The target was the bacterial molybdopterin synthase catalytic subunit.

Target sequence: MNITTMMEQIKQHPDYHKAGMILCHNGVVRGTSREGDEVTGLELTVDHERLDQILSEQKKRPGIIEILVHINEGKSLAVGDDVMFLVVAGDIRENVLGSLTDTLNLIKAEVTSKKQYYKQAKK

Starting binder: MRKFKILEAEAEYDKKFDVVDIFLKAEDVETGEVEYLYLIYLPEFADDFGAYIVNAKDFEGEKYTFWGENIVLDGEEIEELVEEALKNN

All structures and binding effects described here were predicted computationally, not observed in experiments.

The first design combined F17K, Y38Q and W67Q. In the starting binder, Phe17 lay against target Glu94 and Leu97, Tyr38 touched target Met21 and hydrogen-bonded to Arg93, and Trp67 covered target Met7 and Ile22. The predicted effect was negative. The complex could not be modelled reliably, perhaps because three aromatic contacts had turned polar at once, and the starting binder remained the template for further changes.

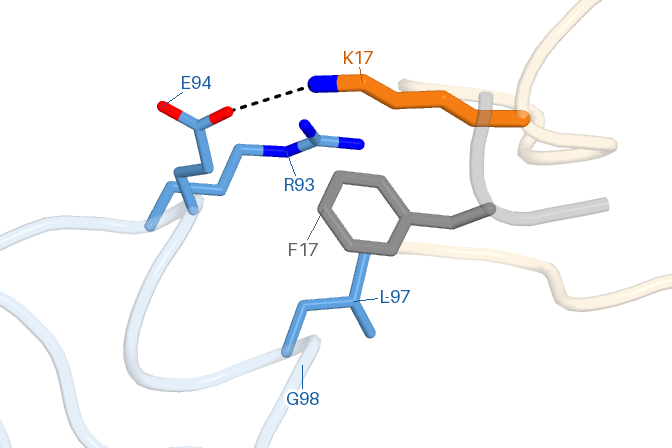
F17K, with the old side chain gray, the new one orange, and target Arg93, Glu94, Leu97 and Gly98 blue. These views use one predicted model apiece and draw its polar contacts as dashes; the discussion ignores those that don't recur across predictions.

K57Y and N70Q changed a strand lysine with no stable partner and a loop asparagine that grazed target Ile3 and Asn26. The pair was predicted to be beneficial and entered the template. Gln70 hydrogen-bonded to target Asn26 and Asp82 and leaned on Phe85, probably thanks to its extra methylene, while Tyr57 only brushed target Gly20 and Met21.

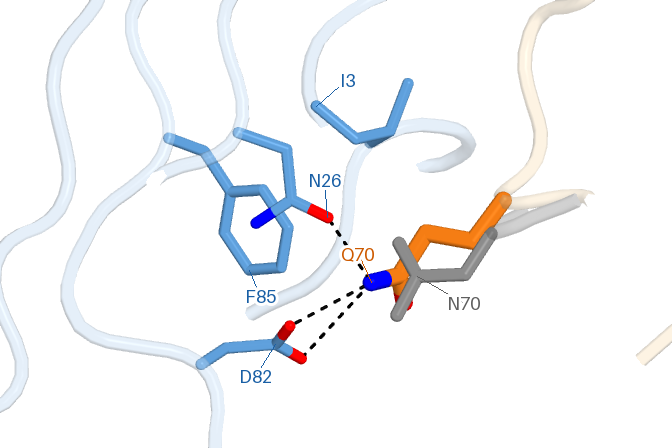
N70Q with target Ile3, Asn26, Asp82 and Phe85.

D47W and G68N fell in loops, where Asp47 skimmed target Arg30 and the Gly68 backbone hydrogen-bonded to target Thr4. Together they were predicted to be neutral, and neither was kept. Trp47 spread over target Arg30, Ser33 and Arg34, and Asn68 reached target Met7. Lost hydrogen bonds, one to target Thr4 and another from binder Glu44 to target Asn105, may have offset these gains.

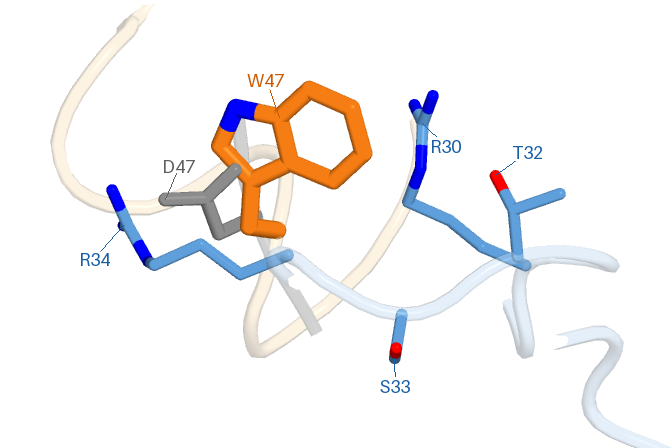
D47W with target Arg30, Thr32, Ser33 and Arg34.

V19E replaced a strand valine in light contact with target Arg93 and Leu97. The predicted effect was strongly negative, and the template stood. Glu19 did form a salt bridge with Arg93, but binder Asp14 and Asp21 already served that arginine. A third carboxylate probably cost more in repulsion and desolvation than it returned.

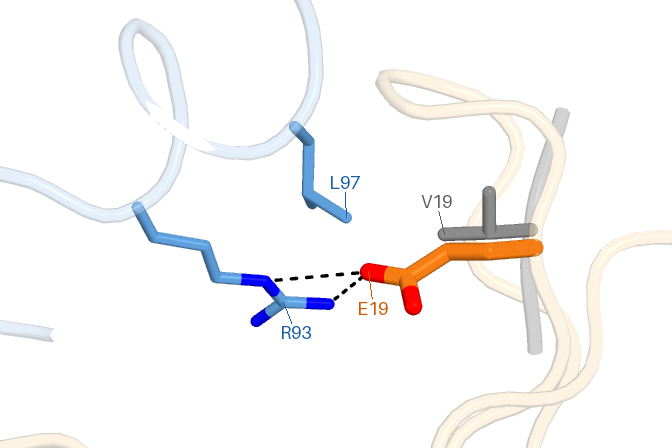
V19E beside target Arg93 and Leu97.

I40L altered a strand residue resting on target Leu23 and Leu97. It was predicted to be deleterious and was dropped. Leu40 held Leu23 but lost Leu97, suggesting that side-chain branching mattered here as well as hydrophobicity.

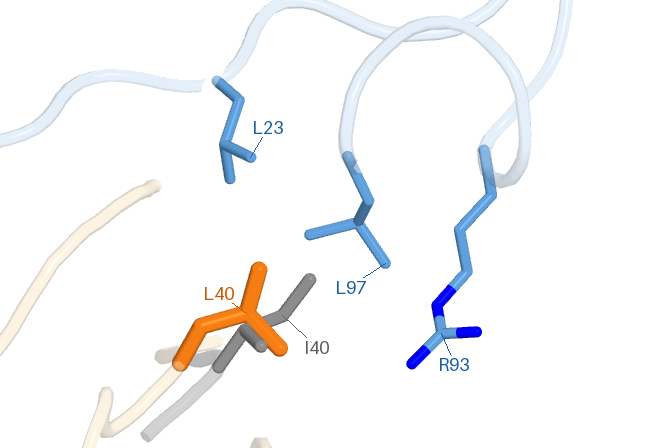
I40L with target Leu23, Arg93 and Leu97.

Next came the loop changes E44D and Q70I. Glu44 had hydrogen-bonded to target Asn105, and Gln70 to target Asn26 and Asp82. The predicted effect was negative, leaving the template unchanged. The shorter Asp44 merely grazed target Lys108, and Ile70 touched Asn26 with a side chain unable to hydrogen-bond. Either loss could have been responsible.

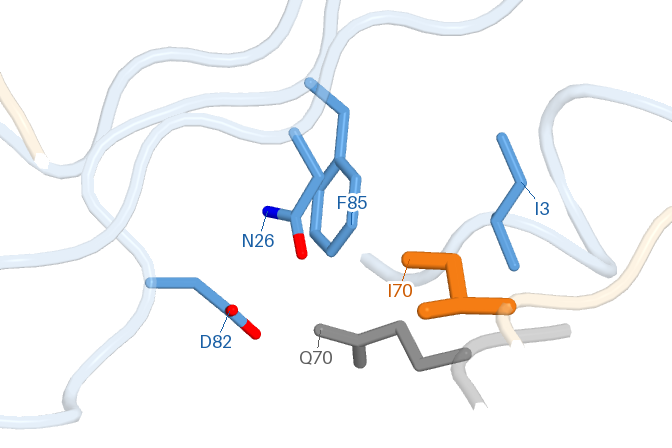
Q70I with target Ile3, Asn26, Asp82 and Phe85.

D14N and F66I changed a strand aspartate salt-bridged to target Arg93 and a loop phenylalanine without lasting target contacts. Predicted to be deleterious, the design was set aside. Asn14 scarcely met Arg93 and Ile66 found no partner, so the lost charge seemed the likelier cause.

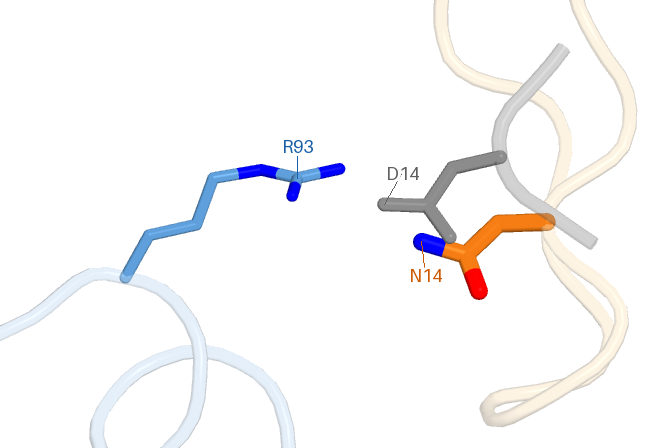
D14N beside target Arg93.

G75E replaced a helix glycine that made no persistent contact with the target. The predicted effect was positive, and the change joined the template. Glu75 formed a salt bridge with target Arg30, and removing a flexible glycine may also have steadied the helix.

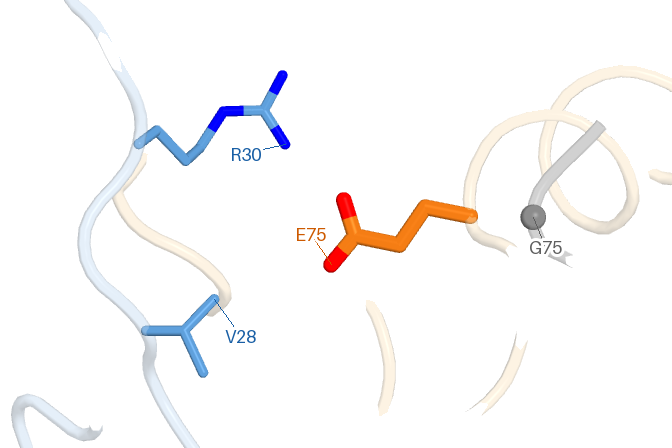
G75E with target Val28 and Arg30.

D14S, I40K and A51K came together. Asp14 had paired with target Arg93, Ile40 had sat on target Leu97, and loop residue Ala51 had brushed target His25 and Leu104. The combination was predicted to be strongly deleterious and was discarded. No dependable binding mode emerged. Plausibly, losing a salt bridge while placing lysines near leucines was too costly, though no single change could be blamed.

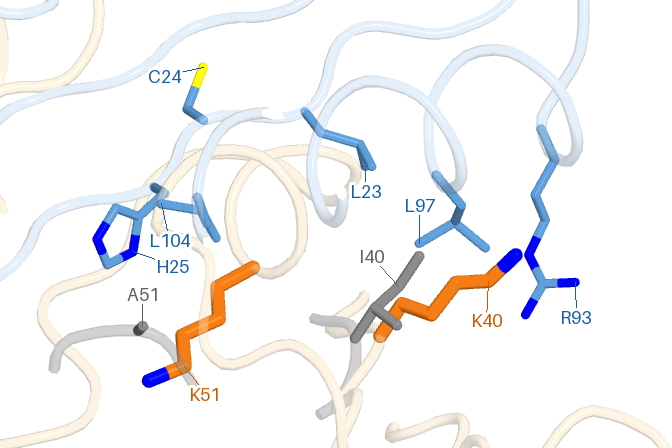
I40K and A51K laid onto the earlier pose, with target Leu23, His25, Arg93, Leu97 and Leu104.

Q70N restored the original asparagine where glutamine had bonded to target Asn26 and Asp82 and touched Ile3 and Phe85. Its predicted effect was negative, so Gln70 stayed. Asn70 made only glancing contact with Ile3 and Asn26. With the amide unchanged, this isolated change pointed to reach as the advantage of glutamine.

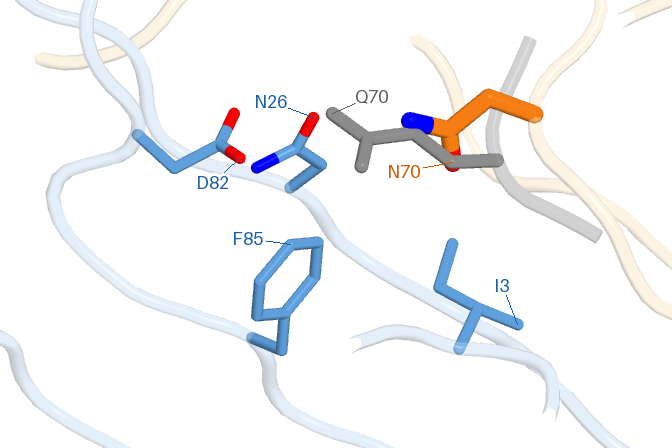
Q70N with target Ile3, Asn26, Asp82 and Phe85.

Another design paired Q70N, at that same site, with W67I, where the loop tryptophan lay on target Met7. This was predicted to be deleterious, and the template held. Ile67 kept no stable contact and Asn70 hardly reached target Asn26, so both side chains were probably too short.

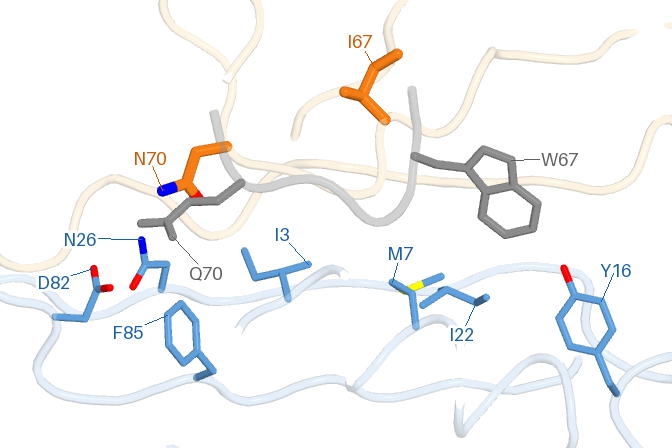
Q70N and W67I with target Met7, Ile22, Asn26, Asp82 and Phe85.

G50D, Y52N and F59P changed three loop residues. The backbones of Gly50 and Phe59 had hydrogen-bonded to target His25 and Gly20, respectively, while Tyr52 had lain along target Arg30 and bonded to it. The set was predicted to be beneficial and was carried forward. Asp50 retained the His25 bond, Asn52 left the interface, and Pro59 nestled against target Ala19 and Gly20 without the backbone bond. Elsewhere, binder Val19, Val54 and Tyr57 gained contacts with target Leu97, Cys24 and Met7, respectively, while binder Phe17 and Phe49 lost some. The strands may have seated better, but the three contributions could not be separated.

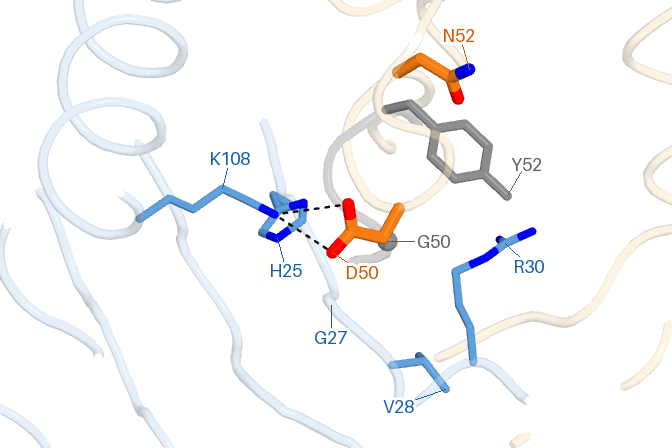
G50D and Y52N with target His25, Val28, Arg30 and Lys108.

F45L replaced a loop phenylalanine lying across target Thr101 and Asn105. The predicted effect was strongly negative, and Phe45 was retained. Leu45 contacted target Leu104 instead, and the salt bridge from binder Asp48 to target Lys108 vanished along with some more distant packing. The broad ring may have helped position the whole binder.

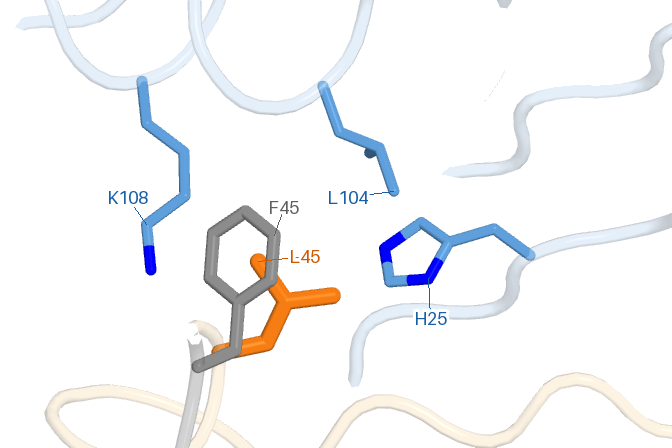
F45L, with the old binder laid onto the new pose, near target His25, Leu104 and Lys108.

D21E, E69R and Q70S followed. Strand residue Asp21 had paired with target Arg93, loop residue Glu69 had skimmed target Ile3 and Thr4, and Gln70 had bonded to target Asn26 and Asp82. Predicted to be strongly deleterious, these changes were not adopted. The binder shifted on the target. Glu21 preserved the salt bridge, but Arg69 had no steady partner and Ser70 lost the hydrogen bonds. That fitted a need for length at position 70, although the other changes may have contributed.

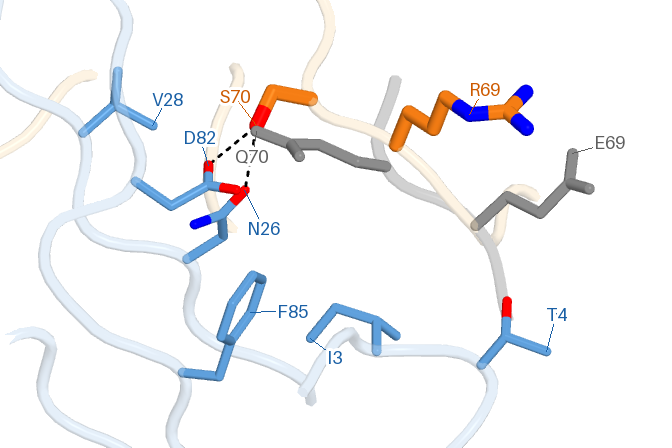
Q70S and E69R with target Ile3, Thr4, Asn26 and Asp82.

A51I enlarged a loop alanine in faint contact with target His25, Leu104 and Lys108. A negative effect was predicted, and the alanine stayed. Ile51 reached target Val28, but binder Tyr57, Pro59 and Trp67 lost target Met7, Ala19 and Cys24, respectively. The added bulk may have nudged that side of the interface away.

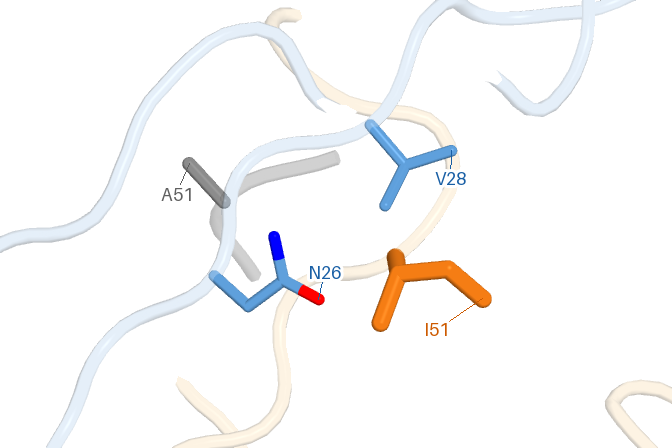
A51I, with the old binder laid onto the new pose, near target Asn26 and Val28.

Y38E and P59A changed the strand tyrosine that engaged target Met21 and Arg93 and the proline on target Ala19 and Gly20. The pair was predicted to be strongly deleterious and was left out. Neither new residue maintained a target contact, suggesting that one or both rings had supplied useful packing.

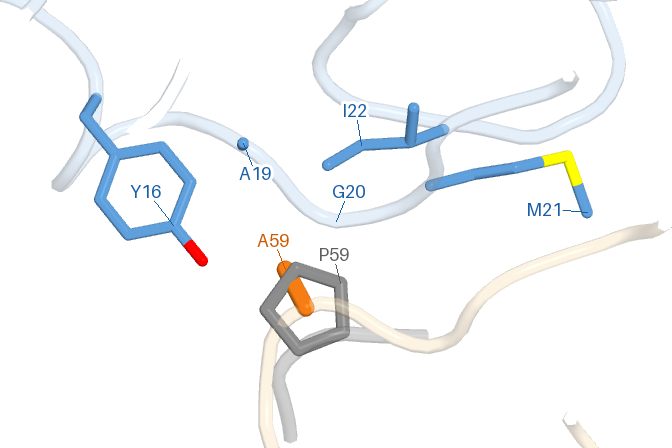
P59A with target Tyr16, Ala19, Gly20, Met21 and Ile22.

The best design overall carried G50D, Y52N, K57Y, F59P, N70Q and G75E. Their combined predicted effect relative to the start was strongly positive, and the interface was modelled with confidence.

Final binder: MRKFKILEAEAEYDKKFDVVDIFLKAEDVETGEVEYLYLIYLPEFADDFDANIVNAYDPEGEKYTFWGEQIVLDEEEIEELVEEALKNN

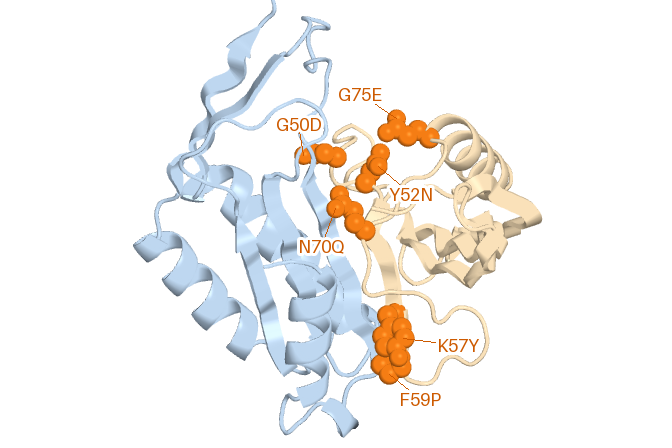
The final complex, with the target pale blue, the binder pale orange and side chains that differ from the start as orange spheres.

The predictions favored a binder that met target Arg93 with aspartates at 14 and 21 and a tyrosine at 38, and covered target Leu97 with β-branched Val19 and Ile40. They favored aromatic bulk at 45, against target Thr101 and Asn105, and probably at 67, against target Met7 and Ile22, plus a glutamine at 70 long enough to reach target Asn26 and Asp82. Binder Asn55 and Tyr57 made backbone bonds to the target strand at Cys24 and Ile22, flanked by nonpolar packing from binder Val54 and Pro59. Glutamate was preferred to glycine at binder position 75, although its salt bridge did not persist in the final model. The predictions argued against another acid at 19, leucine at 40 or 45, a bulky residue at 51 and a shorter side chain at 70.